The target is a SnoaL-like domain-containing protein from the Bacteroidota/Chlorobiota group.

Target sequence: MSAFSLAEQAASQQLAAYNERDIEAFLLCYVDDIELCDLISGEVFCKGIFEMRAIYGAMFNRCPDLHCKLVKRIICGNIAIDEEHVSGQVPGKITHATAIYEVNDAGLIKKAWFVRGT

Starting antibody Fv, numbered sequentially along each chain: VH: EVQLQQSGAELVKPGASVKLSCTASGFTDKKVYFHWVKQRPEQGLEWIGRIILISGSTKYDPKFQGKATITADTSSNSAYLQLSSLTSEDTAVYYCSREGTTLPLDYWGQGTLVTVSA VL: DIQMTQSPSSLSASLGGKVTITCKASQDLIKLVAWYQHKPGKGPRLLIHYASNLQPGIPSRFSGSGSGRDYSFSISNLEPEDIATYYCLQYDAGWTFGGGTKLEIK

The two are predicted to dock like this:
Amino acid sequence: MSAFSLAEQAASQQLAAYNERDIEAFLLCYVDDIELCDLISGEVFCKGIFEMRAIYGAMFNRCPDLHCKLVKRIICGNIAIDEEHVSGQVPGKITHATAIYEVNDAGLIKKAWFVRGT
Amino acid sequence: EVQLQQSGAELVKPGASVKLSCTASGFTDKKVYFHWVKQRPEQGLEWIGRIILISGSTKYDPKFQGKATITADTSSNSAYLQLSSLTSEDTAVYYCSREGTTLPLDYWGQGTLVTVSA
Amino acid sequence: DIQMTQSPSSLSASLGGKVTITCKASQDLIKLVAWYQHKPGKGPRLLIHYASNLQPGIPSRFSGSGSGRDYSFSISNLEPEDIATYYCLQYDAGWTFGGGTKLEIK
């Protein structure tokens, strides 16, 4: 019946909101008890939707030219893995990162891991 | 049973204002937008704007800024569209629509006809 | 401000035939494009989301494809109930409908 992936759809919807710097639309893509983790260290650097609003809200206000370009995507069941080029976060710099999203049966991101290239 | 019920047809004079309503029933998810869409006679669909139910955050198509005001009442699961300074160009069917968690404008009301006539 | 240029504005085709409708976006999109069927007296009906994903209950003779700026929608084996106006919607940067395509069947 369904040939689509909830993980791909959720990752795309949060990316669209991110690129609009629309904090309320962005947060709608996530569960309330979201955890954001550094993949390499295993550190949870954001726990819960209120902390996420503070972190990303400040970044969206500070960075009016923020833009994340999706380079490649891998779908593995309920997991989406996005290779990203982020511009406008640090003037004159493009950050090369990978984001990993775990999506629940309601199509919301329940956990995410991030890693940055050098 | 999931329904979006819109208020009844309106016959109004130029220069007046009108407020249309849309009430959702059978929905339990509050992480949603309500959208308003205009269709003039023999014309296409035009997106007016949307409101995030739980936060009250709005966005409008630039063509409708100053014309349309969208509000919501979380307790009644309702959204409203107010149109001001009515002209004959405002004669149209107005649809409310609500997206599911992962899908665009999935559910639609029956439409409300607004007729602006001297 | 994203524009969606939908072509053609009207079509006439025979029963059992195939039609294709296109939408071109003014900038690259990440496949956040939907296709709707609209019949007089009813609210629009979502057929396809995320460029190619068919809604549950929609016949497989409806299909969509595309990426970047170029998106297309096709109906094969046309049936009388397919008489309608069809719209694309982009939902990547805001929400913008295409101009619509009125389909008639001879």
């Amino acid at each position: 019946m369904s040939a689509f992936s909830l993980a791909e759809q959720a990752a795309s919807q949060q990316l669209a909101a991110y690129n609009e710097r629309d904090i309320e639309a962005f947060l709608l893509c996530y569960v309330d008890d979201i955890e954001l983790c550094d993949l390499i260290s295993g550190e949870v650097f954001c726990k819960g939707i209120f902390e996420m609003r503070a972190i990303y809200g400040a970044m969206f206000n500070r960075c009016p030219d923020l833009h994340c370009k999706l380079v490649k995507r891998i779908i593995c069941g309920n997991i989406a893995i996005d290779e990203e080029h982020v511009s406008g976060q640090v003037p004159g710099k493009i950050t090369h990162a990978t984001a990993i999203y775990e999506v629940n049966d309601a199509g919301l991101i329940k956990k995410a891991w991030f890693v940055r290239g050098t | 049973e999931v329904q979006l019920q819109q208020s009844g047809a309106e016959l109004v004079k130029p220069g007046a204002s009108v407020k249309l309503s849309c009430t959702a029933s059978g929905f339990t998810d509050k992480k949603v937008y309500f959208h308003w869409v205009k269709q003039r006679p023999e014309q296409g669909l035009e997106w007016i704007g949307r409101i995030i139910l739980i936060s009250g955050s709005t966005k409008y198509d630039p063509k409708f800024q100053g014309k349309a005001t969208i509000t919501a009442d979380t307790s009644s699961n309702s959204a409203y569209l107010q149109l001001s300074s009515l002209t004959s160009e405002d004669t149209a069917v107005y649809y409310c629509s609500r997206e599911g968690t992962t899908l665009p404008l999935d559910y639609w009301g029956q439409g409300t006809l607004v007729t602006v006539s001297a | 401000d994203i524009q969606m240029t939908q072509s053609p504005s009207s079509l006439s085709a025979s029963l059992g035939g195939k039609v294709t409708i296109t939408c071109k976006a003014s900038q690259d999109l990440i496949k956040l494009v939907a296709w709707y069927q609209h019949k007089p007296g009813k609210g629009p009906r979502l057929l396809i989301h995320y460029a190619s994903n068919l809604q549950p209950g929609i016949p497989s003779r409806f299909s969509g494809s595309g990426s970047g700026r170029d998106y297309s929608f096709s109906i094969s084996n046309l049936e009388p109930e397919d008489i309608a106006t069809y719209y694309c919607l982009q939902y990547d940067a805001g929400w913008t409908f295409g101009g619509g395509t009125k389909l008639e069947i001879k």

Every structure and every effect on binding described here is computed, not measured.

## VH R50Y

R50, in CDR-H2, forms a salt bridge with target D22. With tyrosine in its place, predicted affinity is far lower, and the starting design remains the incumbent. The mutant cannot be placed reliably on the target, plausibly because a neutral ring cannot replace the charge pairing.

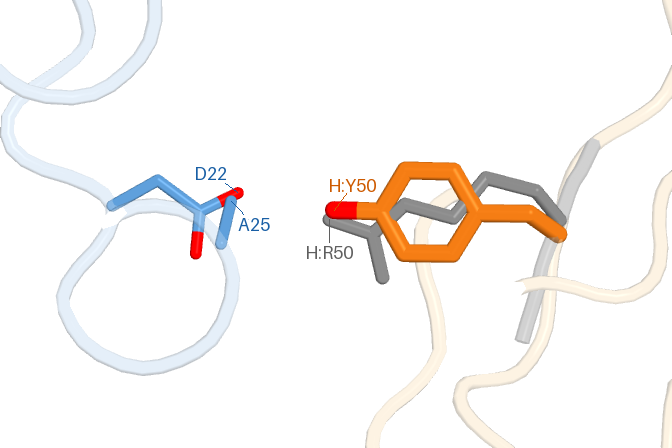
VH R50Y overlaid on the earlier pose near target D22 and A25, with the old side chain gray, the new one orange and target residues blue. Dashes in these pictures mark polar contacts in a single prediction; the text counts only contacts that most of the models share.

## VH T101V

T101, in CDR-H3, rests against target L108. The valine mutant is a better predicted binder and becomes the incumbent. V101 keeps that contact and adds a backbone hydrogen bond to target Q13, while VH I52 now reaches target A25. Exchanging a hydroxyl for a methyl preserves the shape and probably suits the neighboring leucine better.

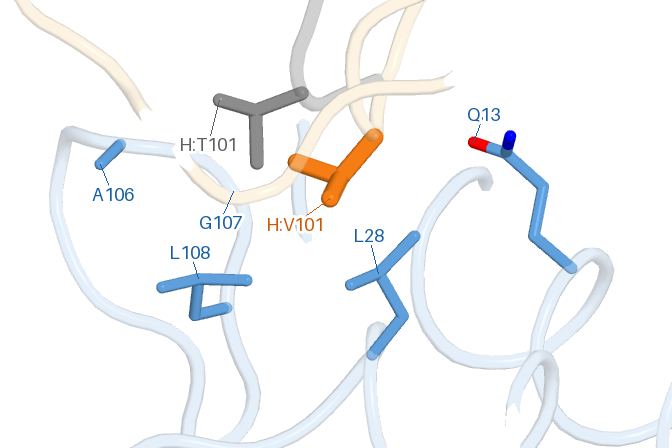
VH T101V with target Q13, L28, A106, G107 and L108.

## VL I30E

In CDR-L1, I30 lies against target S12 and L15. Computed binding goes down sharply with glutamate, so isoleucine stays. No dependable binding pose emerges. Burying a charge against leucine, on an already acidic surface, is the likely cost.

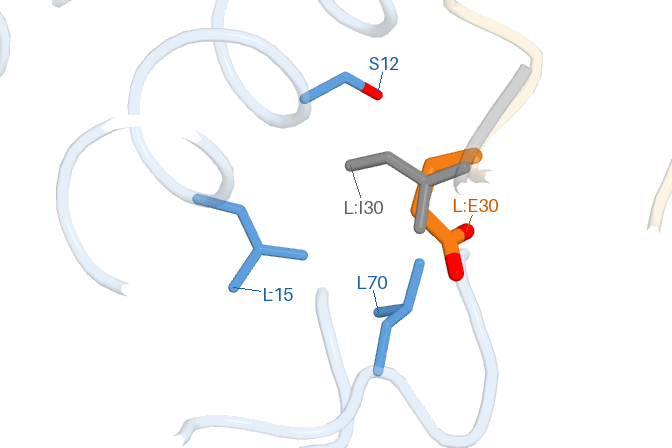
VL I30E with target S12, L15 and L70.

## VH I52R

I52, in CDR-H2, touches target E24, A25 and L28. The arginine mutant scores far below the incumbent, and its position on the target is uncertain. Although target E24 offers an opposite charge, this spot probably needs compact nonpolar packing that a long, charged side chain cannot supply.

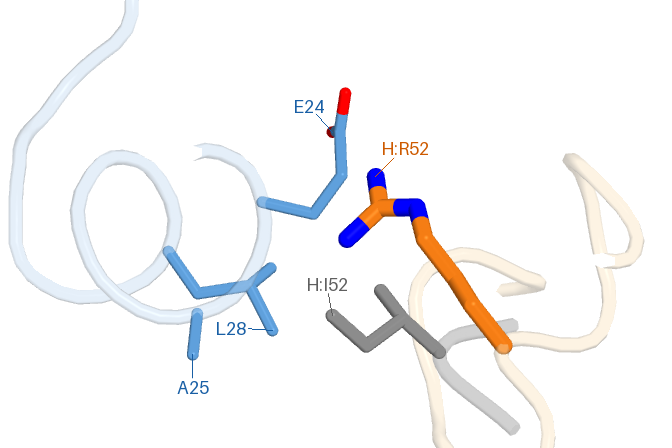
VH I52R with target E24, A25 and L28.

## VL S52L

S52, in CDR-L2, has no consistent contact with the target. Leucine leaves predicted affinity about the same and is not kept. It finds no stable partner either, so its extra hydrophobic surface apparently goes unused.

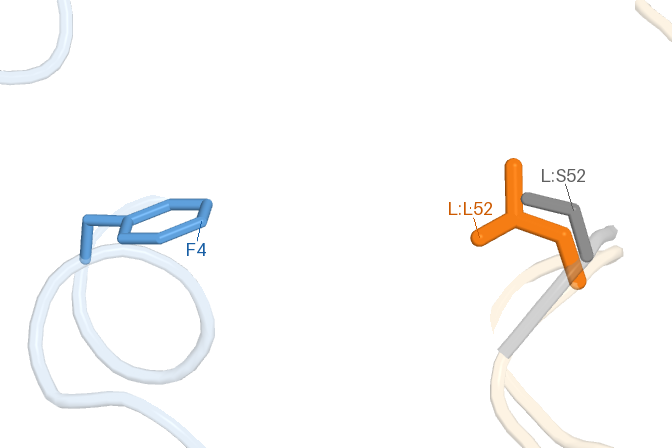
VL S52L with target F4.

## VL A93T

A93, in CDR-L3, only grazes target E20. Threonine is expected to reduce affinity, and the incumbent stands. T93 does pack against E20, and the VL G94 backbone gains a hydrogen bond to it. However, VH I52 loses target A25 and VH I54 loses target L28, suggesting that the local gain costs packing elsewhere.

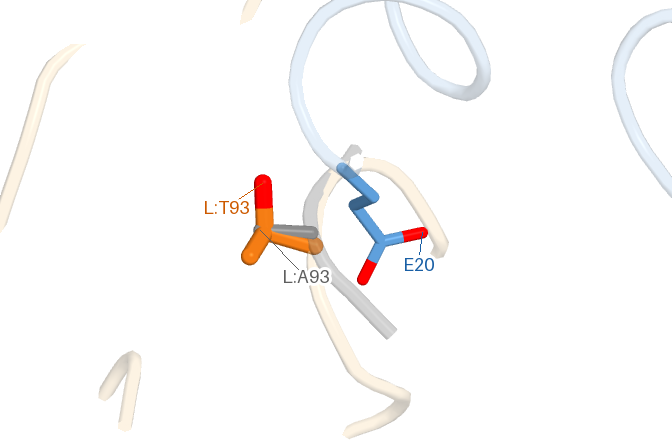
VL A93T with target E20.

## VH I52V

This mutation removes one carbon from the isoleucine that spans target E24, A25 and L28. The result is a much poorer predicted binder, so I52 stays. Valine reaches only E24. VH Y33 gains target A25, but VH K31 loses target L108, VH I54 loses target L28, and VH K59 loses its salt bridge to target D22. Taken with I52R, this suggests that both size and nonpolar character matter here.

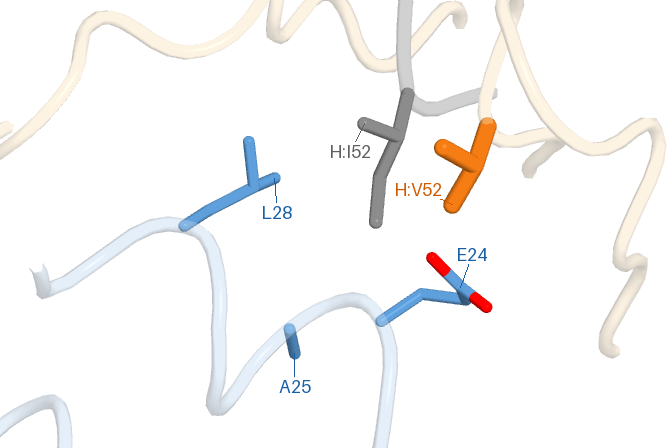
VH I52V with target E24, A25 and L28.

## VH E99Q

E99, in CDR-H3, makes marginal contact with target Q13. Predicted affinity is higher with glutamine, which joins VH V101 in the incumbent. Q99 touches Q13 just as lightly, so contacts do not explain the gain. Removing a negative charge may ease burial or lessen repulsion from the acidic target.

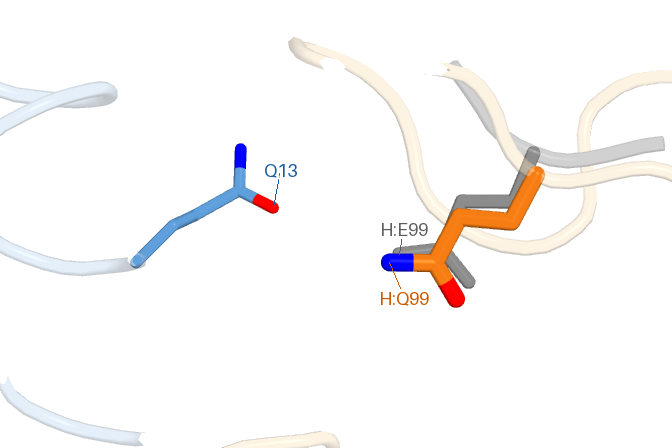
VH E99Q with target Q13.

## VL L54M

L54, in CDR-L2, makes no lasting target contact. The methionine mutant scores about level with the incumbent and is set aside. M54 also stays unengaged, which probably explains the lack of effect.

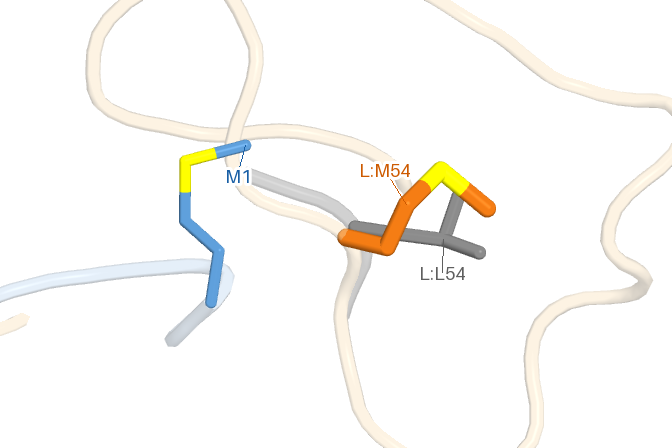
VL L54M with target M1.

## VH T102L

T102, in CDR-H3, touches target L6 and makes a backbone hydrogen bond to target Q13. Computed binding goes up with leucine, and this mutant becomes the incumbent. L102 nestles among target L6, Q9, A10, Q13 and G107, probably filling space that threonine leaves empty.

Elsewhere, VH V101 gains target G107, while VL A93 and the VL G94 backbone engage target E20. The gains apparently outweigh the loss of hydrogen bonds from VH V101 to target Q13 and from VL Y50 to target R73.

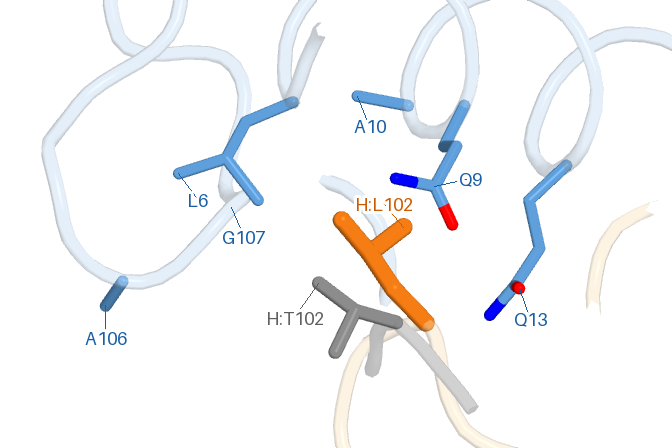
VH T102L with target L6, Q9, A10, Q13, A106 and G107.

## VL Y50W

Y50, in CDR-L2, lies along target E8, Q9 and S12 and hydrogen bonds to E8 and S12. Predicted affinity is lower with tryptophan, so tyrosine stays. W50 covers the same residues without those hydrogen bonds, and VL L32 loses target S12. The larger ring seems a poor trade for the hydroxyl.

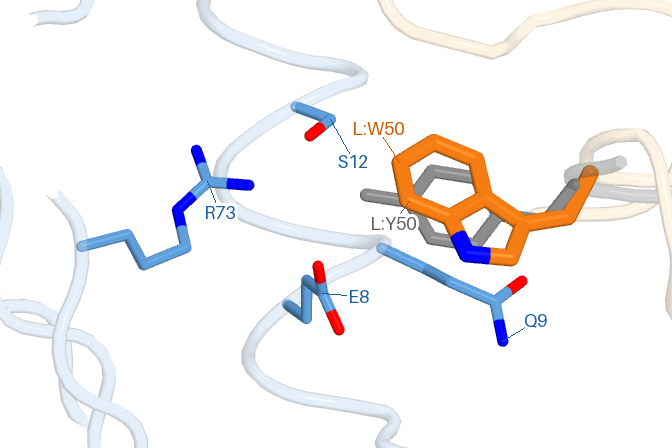
VL Y50W with target E8, Q9, S12 and R73.

## VL N53M

N53, in CDR-L2, sits against target F4. Methionine has no clear effect on computed binding and is not adopted. It gives up F4 and merely brushes target M1, S5 and Q9, suggesting that this edge contact contributes little.

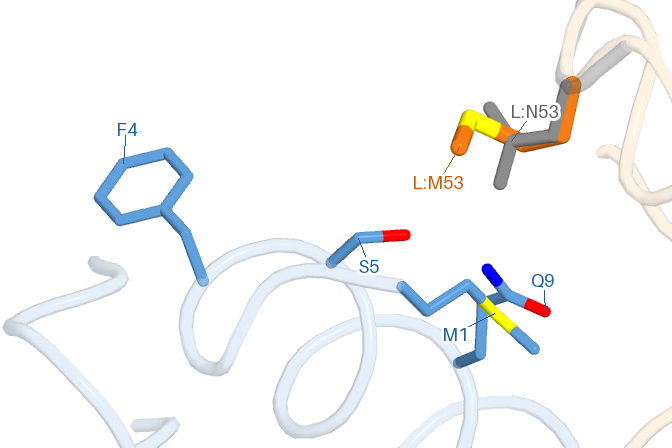
VL N53M with target M1, F4, S5 and Q9.

## VL D92P

D92, in CDR-L3, lightly touches target A16 and E20. The proline mutant scores below the incumbent. P92 packs against A16, but the VL G94 hydrogen bond to target E20 disappears, as do the contacts of VH I52 with target A25 and VH S55 with target E24. Proline's constrained backbone may reshape the loop and shift the fit.

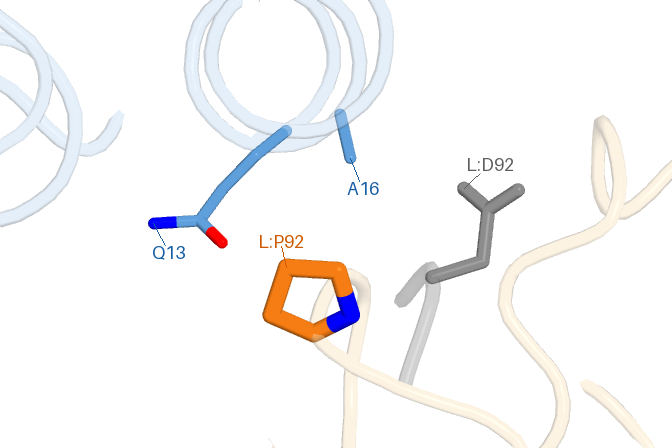
VL D92P with target Q13 and A16.

## VH S55R

S55, in CDR-H2, contacts target E24. With arginine, predicted affinity is essentially unchanged, and serine stays. R55 keeps the contact and adds a salt bridge to E24, but it also approaches the positive target R53, while VH I52 loses target A25. These effects may cancel.

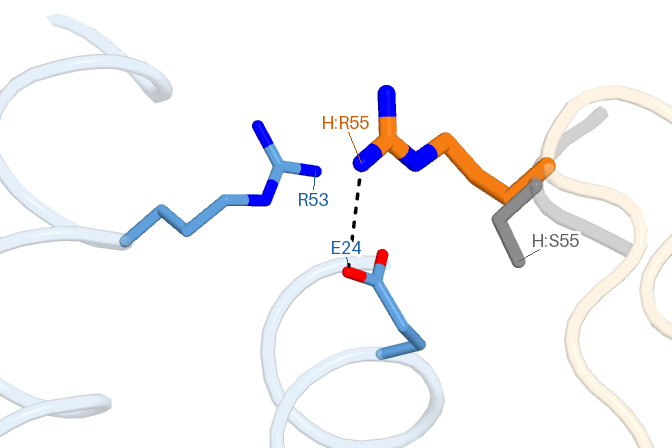
VH S55R with target E24 and R53.

## VH Y33E

Y33, in CDR-H1, covers target A25 and L28. The glutamate mutant is a comparable predicted binder and does not displace the incumbent. E33 retains only L28, VH K59 packs less against target D22, and VL A93 and G94 lose target E20. The contacts do not explain this tolerance, but the aromatic ring appears dispensable.

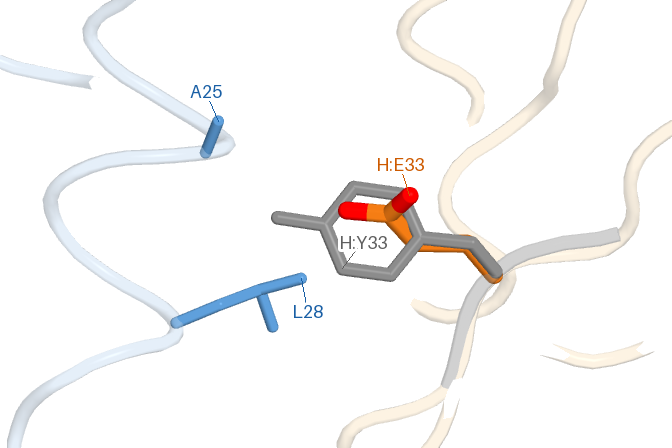
VH Y33E with target A25 and L28.

## VL A93S

In the current incumbent, A93 packs against target E20. Computed binding holds steady with serine, so alanine stays. S93 keeps the packing and adds a hydrogen bond to E20, which may only repay the cost of shedding water. Threonine's extra methyl could explain its poorer result, though that mutation was made on an earlier incumbent.

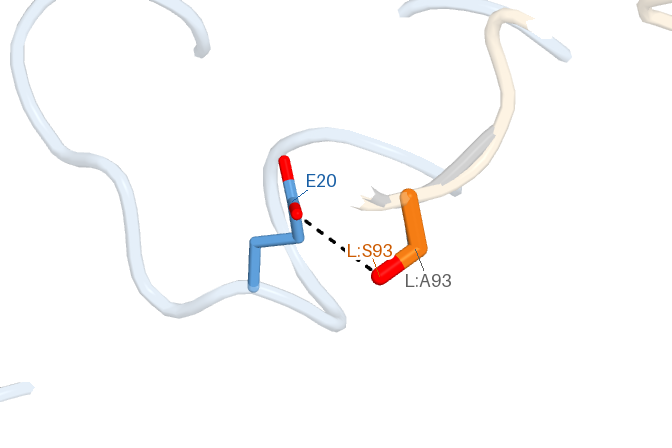
VL A93S with target E20.

## VH K31N

K31, in CDR-H1, touches target L28 and L108, hydrogen bonds to the backbone of target Y30 and forms a salt bridge with target D32. The asparagine mutant scores roughly even with the incumbent and is not carried forward. N31 keeps only L28, and VH I52, VH V101 and VL A93 lose target A25, L108 and E20, respectively. Why these losses cost so little is unclear, although water may weaken the lysine's polar interactions.

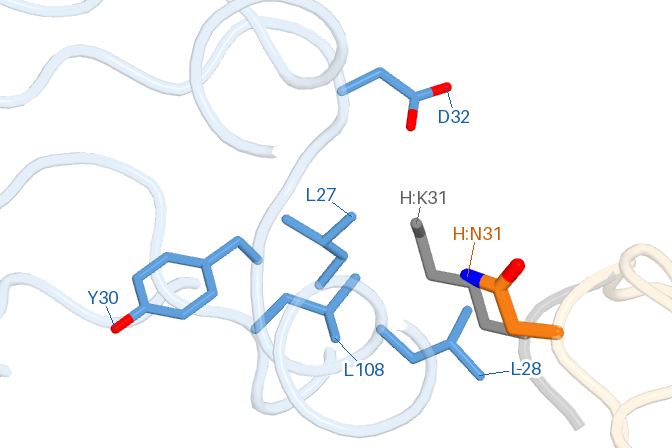
VH K31N with target L27, L28, Y30, D32 and L108.

## The final design

The best design combines VH T101V+E99Q+T102L with an unchanged VL. It is a far better predicted binder than the start, and its interface is modelled with confidence.

Final sequence: VH: EVQLQQSGAELVKPGASVKLSCTASGFTDKKVYFHWVKQRPEQGLEWIGRIILISGSTKYDPKFQGKATITADTSSNSAYLQLSSLTSEDTAVYYCSRQGVLLPLDYWGQGTLVTVSA VL: DIQMTQSPSSLSASLGGKVTITCKASQDLIKLVAWYQHKPGKGPRLLIHYASNLQPGIPSRFSGSGSGRDYSFSISNLEPEDIATYYCLQYDAGWTFGGGTKLEIK

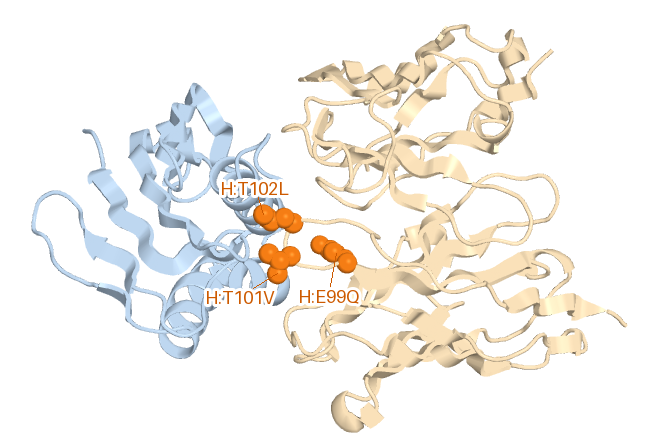
The whole final complex, with the target pale blue, the binder pale orange and the side chains that differ from the start as orange spheres.

## What this target wants

The predictions favor well-fitted nonpolar side chains in CDR-H3: valine at VH 101 against target G107 and L108, and leucine at VH 102 among target L6, Q9, A10 and Q13. At VH 99, they prefer neutral glutamine to glutamate.

They also favor keeping isoleucine at VH 52, against target E24, A25 and L28, and at VL 30, against target S12 and L15. The best-supported polar partners are VH R50, paired with target D22, and VL Y50, hydrogen bonded to target E8 and S12.

The changes to avoid, by these predictions, are tyrosine at VH 50, arginine or the shorter valine at VH 52, an acid at VL 30, tryptophan at VL 50, proline at VL 92 and threonine at VL 93. VH 31, 33 and 55 and VL 52 to 54 tolerate the mutations tried, and an extra salt bridge or hydrogen bond does not by itself raise predicted affinity.